Side-chain replacements in a minibinder for a DUF4371 domain

The starting design is a helical minibinder of 65 residues, and the prediction finds no settled way for it to sit on its target, a DUF4371 domain-containing protein from Polyphaga. Every structure and binding effect described here is computed rather than measured.

The target sequence, possibly one domain of the protein, is: MSSDIESFLCNYLQTTHFSIQLDESTLPDNAALLLAYVRFIMNQEINEELLFARTLITDTKGESIFHVLKDYFIEKAIPLSNIISVATDGVPAMVGRYRGFISYLKQNVSGVLAIHCVIHR

The starting binder is: SLKRFLEIFDAAIAAIRTASSEEEVDKVIKRFFEELKKEGIEVSEEDKKEFKEAFKNFFRRVKEQ

The two are predicted to dock like this:
């Protein structure tokens, strides 16, 4: 994402509530890539944009995923509390009761809606 | 599909932003689950409880502003 578009988006996200969706992808060198998409209302319409793509350097466990997200939000000065909901897949790294990403997120964002993938064709 | 779920979810959030009472929120929540059923999207009882609580917490946050 170009820095002009990213800066505009991040500045807007500082002042509104939005939902995020997290996906993982595997790069050719076997590195894991965390993709974060945001959905927000602008001009009375729902918009969806890629917010960031960052490699998971340490590991792919839920705590590491949460810290990548948190570090990005801190870097861009976006309050974690602006997150309404998070959609993820249902793998243990995301939805594990004690060490999953969602568990860490809920400890940091009171009242956040956690949506794991409930949809199969 | 995920796209359909998110469309229904976003509509519920928009309706809650304009709700003036918990009774209106309860109606939004009921409609939310009805729309999911129409799309063939199954929701566990644990997830239903989580959605209800989160929608009500969101309503309270919006009204406290």
């Amino acid at each position: 994402m170009s820095s002009d578009i990213e800066s505009f988006l991040c500045n807007y996200l500082q002042t509104t509530h939005f939902s995020i969706q997290l996906d993982e992808s595997t790069l050719p060198d076997n590195a894991a890539l965390l993709l974060a998409y945001v959905r927000f209302i602008m001009n009375q319409e729902i918009n969806e944009e890629l917010l960031f793509a960052r490699t998971l350097i340490t590991d792919t466990k839920g705590e590491s995923i949460f810290h990548v997200l948190k570090d990005y939000f801190i870097e861009k000065a976006i309050p974690l509390s602006n997150i309404i909901s998070v959609a993820t897949d249902g793998v243990p790294a995301m939805v594990g009761r004690y060490r999953g990403f969602i568990s860490y997120l809920k400890q940091n964002v009171s009242g956040v809606l956690a949506i794991h993938c409930v949809i199969h064709r | 599909s995920l796209k359909r779920f998110l469309e229904i979810f976003d509509a519920a959030i928009a309706a809650i932003r304009t709700a003036s009472s918990e009774e209106e929120v309860d109606k939004v929540i009921k409609r939310f689950f009805e729309e999911l059923k129409k799309e063939g999207i199954e929701v566990s009882e644990e997830d239903k409880k989580e959605f209800k609580e989160a929608f009500k917490n969101f309503f309270r946050r919006v009204k406290e502003q």

Each candidate is made from the template, meaning the best design so far, and compared with it. Replacements are always in the binder.

The first candidate, Asn57His+Arg61Lys, outperforms the starting design in silico. A defined binding mode appears, with both new residues on the binder's third helix. His57 lies against the target's Ser110 and Gly111 and hydrogen-bonds to the Ser110 backbone, while Lys61 hydrogen-bonds to the backbone of target Ser81. These bonds plausibly anchor the helix, though the credit cannot be divided. This candidate becomes the template.

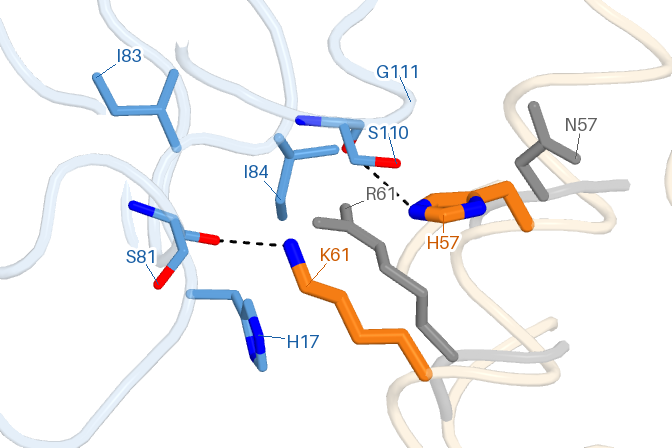
Asn57His+Arg61Lys near target Ser81, Ser110 and Gly111, with old side chains in gray, new ones in orange and target residues in blue. Throughout, dashed lines are the polar contacts of just the one model drawn; the text counts only contacts that most of the models share.

With His57Arg, predicted affinity falls. Histidine fits against the target's Ser110 and Gly111, whereas arginine leaves the binder's placement uncertain. A compact ring may suit this loop better than a long, flexible, charged chain. His57 stays.

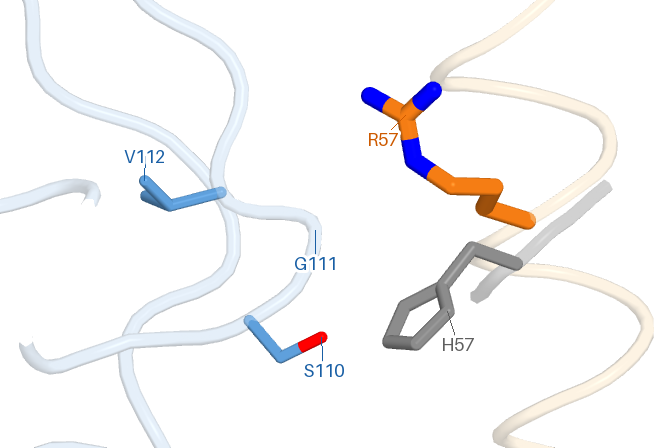
His57Arg beside target Ser110, Gly111 and Val112.

Leu6Glu+Phe9Trp is predicted to be strongly deleterious. In the template's first helix, Leu6 rests against target Arg39, and Phe9 against target Ser85 and Leu113. The candidate has no reliable docking. A charge replacing a hydrophobic group, an oversized ring, or both could be responsible.

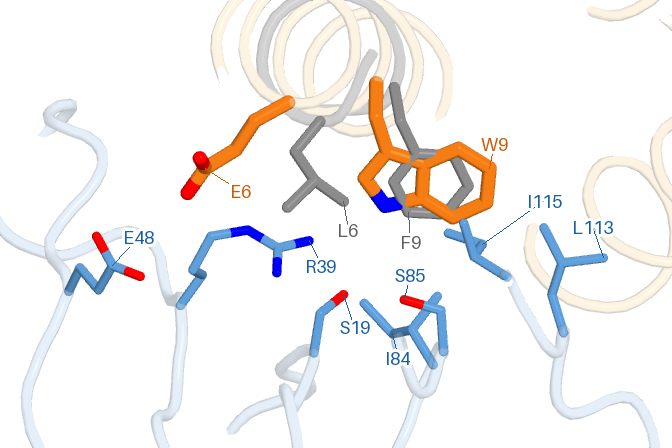
Leu6Glu+Phe9Trp, laid onto the earlier design's pose, near target Arg39, Ser85 and Leu113.

Asp10Ile+Glu50Arg comes out far behind in the prediction. Asp10, on the first helix, forms a salt bridge with target Arg39 and touches target Ile46. Glu50, on the third, pairs with target Lys106 and touches target Leu113. The candidate removes both acids and puts a positive charge near that lysine, which probably explains why it finds no settled position.

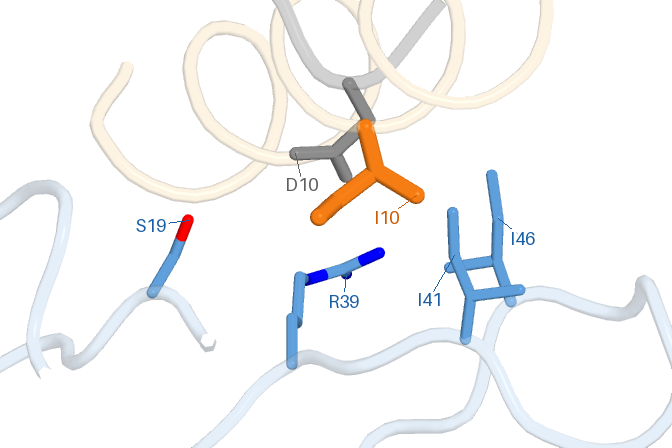
Asp10Ile near target Arg39, Ile41 and Ile46.

Phe9Tyr is predicted to be beneficial. The ring lies against the target's Ser85 and Leu113 both before and after, so these contacts do not explain the gain. Tyrosine keeps the aromatic shape and adds a hydroxyl, which could suit a partly polar site. The template now carries Tyr9.

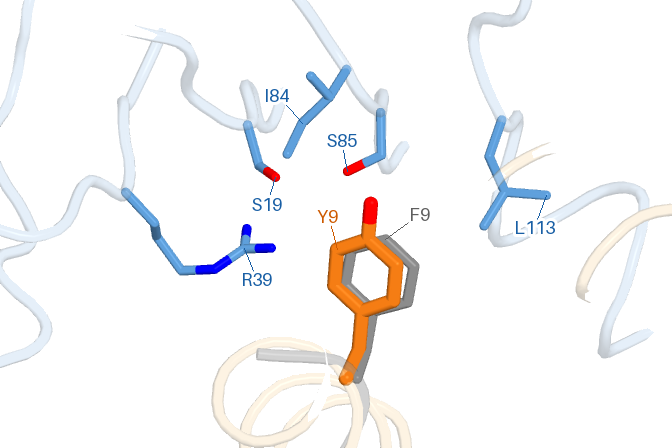
Phe9Tyr near target Ser85 and Leu113.

Predicted affinity falls sharply with Glu50Leu, and the binder loses its defined position. Leucine could in principle continue the contact with target Leu113, but it cannot form a salt bridge with target Lys106. This single replacement suggests that the negative charge matters, and Glu50 is retained.

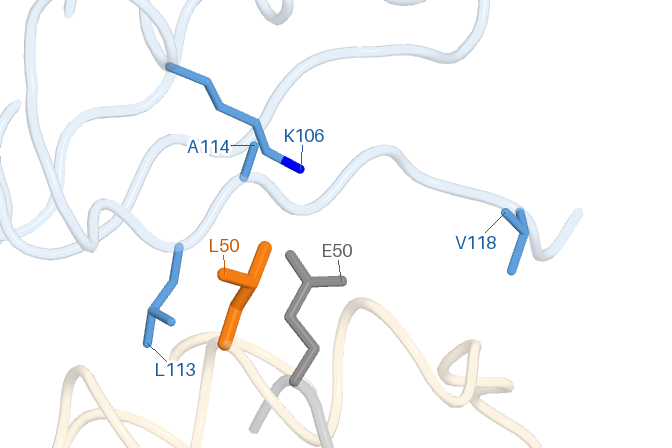
Glu50Leu near target Lys106 and Leu113.

Leu6Met+Lys61Gly underperforms by a wide margin in silico. The template has Leu6 against target Arg39, and Lys61 reaching target His17 and the backbone of Ser81. No dependable binding mode remains afterward. Glycine removes the lysine's contacts and tends to loosen a helix, making it the likelier cause, although methionine is not tested separately.

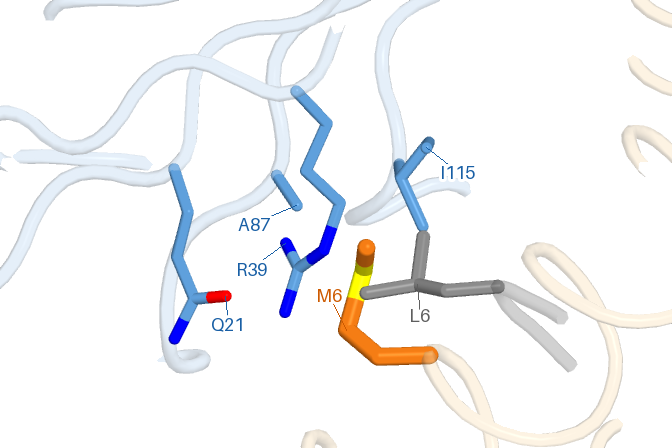
Leu6Met near target Gln21, Arg39 and Ile115.

Tyr9Asn comes out behind in the prediction, with no clear docking. Asparagine is polar but too small to cover the target's Ser85 and Leu113 as the ring does. Polarity alone therefore seems insufficient here, and Tyr9 stays.

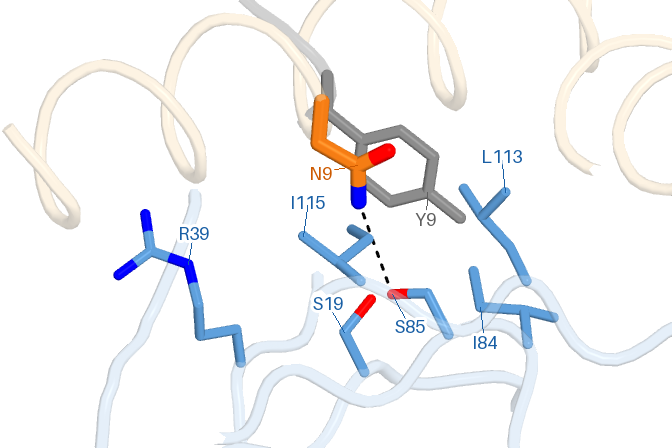
Tyr9Asn near target Ser85, Leu113 and Ile115.

Asp47Gly+Gln65Tyr is predicted to be deleterious. Binder position 47 only grazes target Val118 with either residue. At the binder's tail, Tyr65 rests on target His17, which glutamine hardly reaches, and the binder's Phe51 gains contact with target Ile119. The added contacts do not explain the decline; a glycine destabilizing the third helix might.

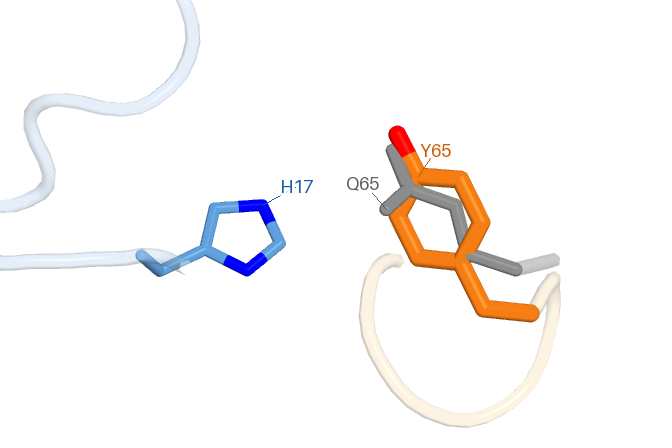
Gln65Tyr beside target His17.

Ala54Gly also underperforms in silico. The alanine methyl, on the third helix, sits against target Leu113, whereas glycine only brushes target Gly111. The binder's His57 regains its hydrogen bond to the backbone of target Ser110, but this apparently cannot offset the lost packing and the extra flexibility. Ala54 is kept.

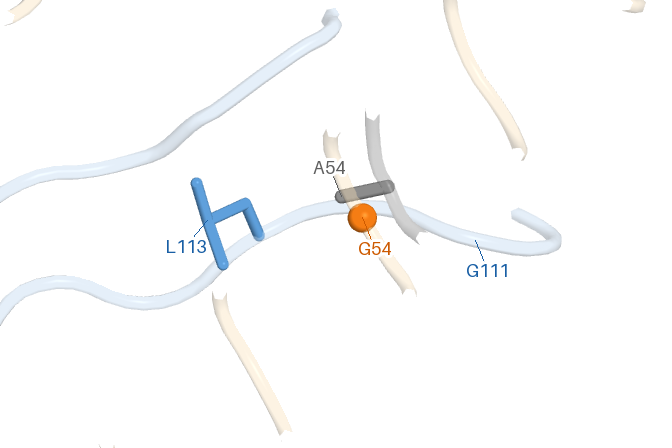
Ala54Gly near target Gly111 and Leu113.

Leu2Ala+Phe58Tyr is predicted to be neutral. Near the start of the first helix, Leu2 scarcely meets the target's Gln21 and Ile115, while Ala2 contacts target Ile119. On the third helix, either ring at position 58 lies against the target's His17 and Ile84. Elsewhere, the binder's Phe5 picks up target Val118 and its His57 bonds to the backbone of target Ser110, while its Arg17 loses a hydrogen bond to the backbone of target His17. These small exchanges seem to balance, and the template is unchanged.

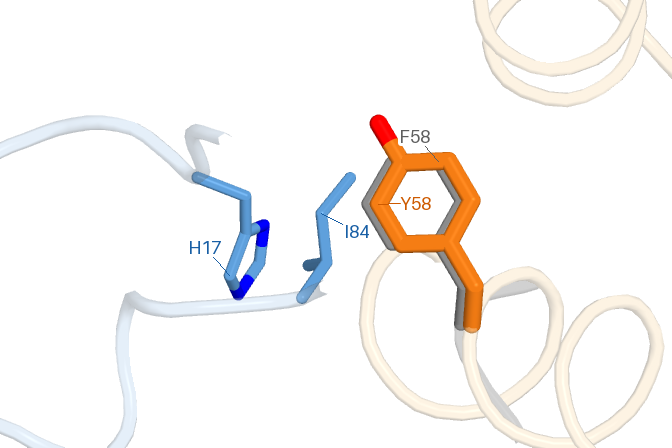
Phe58Tyr beside target His17 and Ile84.

With Glu46Gln+Lys61Arg, predicted affinity falls steeply and the docking becomes uncertain. The binder's Glu46 has no persistent target contact, whereas Lys61 touches target His17 and bonds to the backbone of target Ser81. Suspicion therefore rests on arginine's bulkier tip, especially as the starting design also has Arg61 and lacks a settled position. An indirect effect of Gln46 remains possible.

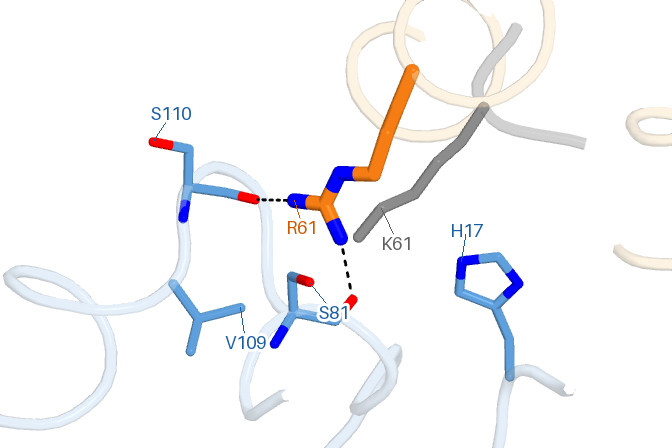
Lys61Arg near target His17 and Ser81.

Glu50Val+Phe51Tyr is predicted to be strongly deleterious, leaving no well-defined complex. Both original residues, neighbors on the third helix, touch target Leu113, and Glu50 also pairs with target Lys106. Given the result with Glu50Leu, losing that salt bridge may be explanation enough, so this candidate says little about Tyr51.

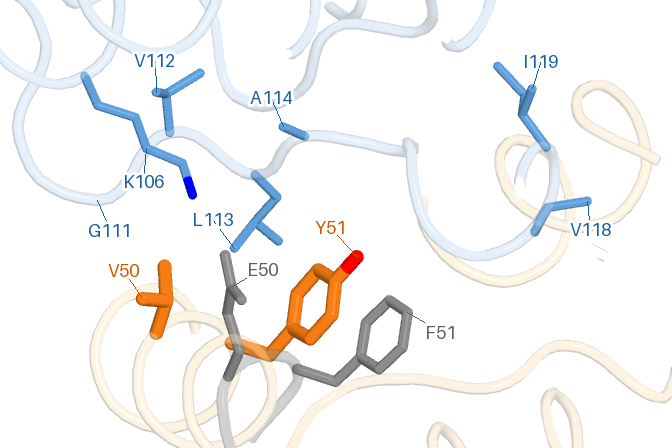
Glu50Val+Phe51Tyr near target Lys106, Leu113 and Val118.

Glu42Asp+Phe58Ala lands far behind the template in the prediction. The binder's Glu42 lies in a loop with no lasting target contact, but Phe58 covers the target's His17 and Ile84. The candidate cannot be placed reliably, most plausibly because a methyl cannot fill the space left by the ring.

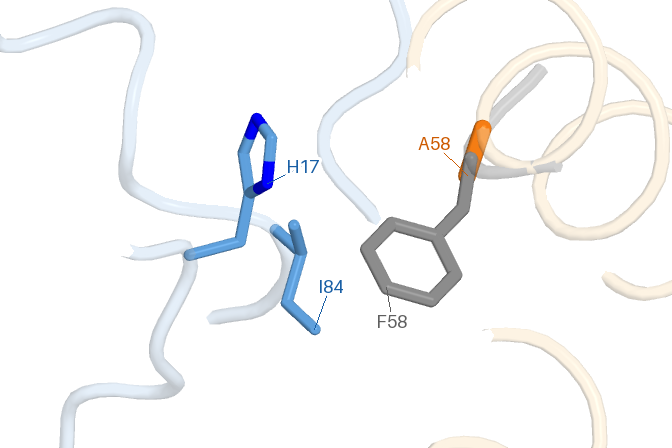
Phe58Ala, laid onto the earlier design's pose, beside target His17 and Ile84.

Ile13Val+Ala14Val comes out ahead in the prediction. Both positions are on the first helix. Val13 keeps isoleucine's contact with target Ile84, while Val14 nestles against the target's Ile41 and Ile46, where alanine only skims Ile41. The binder's Phe5 also gains target Val118, and its Arg17 loses the bond to the backbone of target His17. Fuller coverage of the isoleucines is a reasonable explanation, though neither valine is tested alone. Both enter the template.

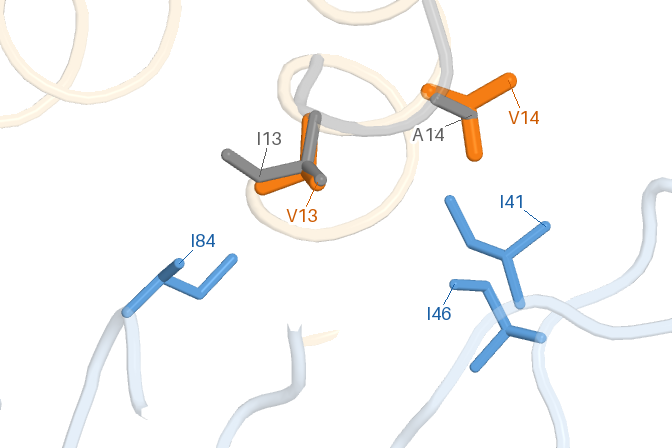
Ile13Val+Ala14Val near target Ile41, Ile46 and Ile84.

Phe51Tyr on its own leaves predicted affinity about level. The binder shifts, and the ring moves from target Leu113 to Ile115 and Val118, with a hydrogen bond to the backbone of target His116. The binder's Leu2 and Phe5 leave target Ile119 and Val118, respectively, for Cys117, and its Tyr9 trades a hydrogen bond with target Ser85 for one with the backbone of target Val86. Tyrosine is thus tolerated, which supports blaming Glu50Val in the earlier pair, but the template keeps Phe51.

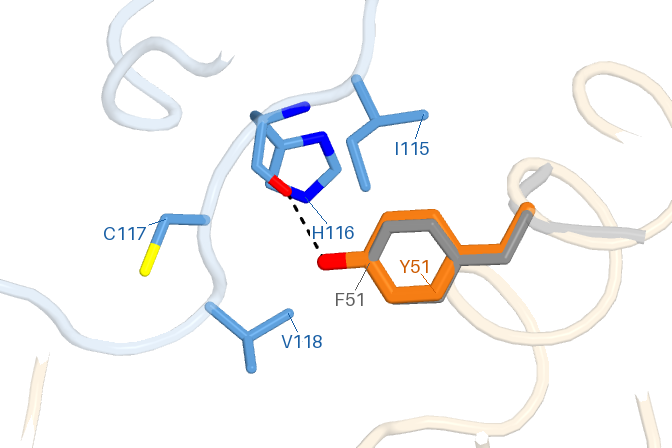
Phe51Tyr, with the old binder laid onto the new pose, near target Ile115, His116, Cys117 and Val118.

Predicted affinity rises with Phe5Leu. On the first helix, phenylalanine contacts the target's Ile115 and Val118, whereas leucine contacts Ile115 and Ile119. The binder's Phe51 now also reaches target Ile115, although its Tyr9 loses the hydrogen bond to target Ser85. The smaller side chain may let both helices fit more closely around this hydrophobic patch. Leu5 is carried forward.

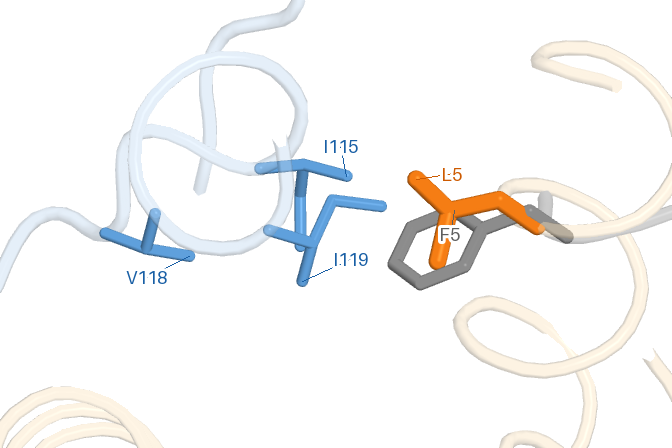
Phe5Leu near target Ile115, Val118 and Ile119.

This last candidate is the best overall. It combines Phe5Leu+Phe9Tyr+Ile13Val+Ala14Val+Asn57His+Arg61Lys, far outperforms the starting design in silico, and has a confidently predicted interface.

Its sequence is: SLKRLLEIYDAAVVAIRTASSEEEVDKVIKRFFEELKKEGIEVSEEDKKEFKEAFKHFFRKVKEQ

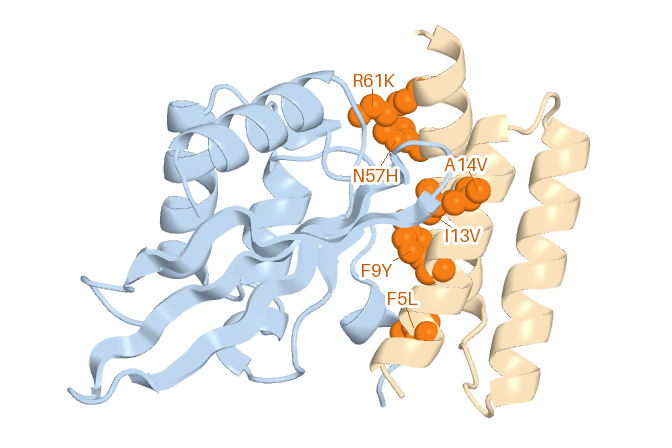
The whole final complex, with the target in pale blue, the binder in pale orange and the side chains that differ from the start as orange spheres.

For this target, the predictions favor a hydrophobic face built from the binder's first and third helices. Leu5, Leu6, Tyr9, Phe51 and Ala54 cover the target's Leu113, Ile115, Val118 and Ile119 between them, while Val13 and Val14 meet the target's Ile84, Ile41 and Ile46. Size matters: leucine is preferred to phenylalanine at binder position 5, tyrosine does best of the residues tried at 9, and either phenylalanine or tyrosine appears acceptable at 51 and 58.

Around that face, the predictions favor an acid at binder position 50 opposite target Lys106 and, with less direct evidence, another at 10 opposite target Arg39. They also favor histidine at 57 against target Gly111 and lysine at 61 reaching the backbone of target Ser81. The changes they discourage are removing those acids, shrinking the rings at 9 or 58 to small side chains, placing arginine at 57 or probably 61, and putting glycine in the third helix.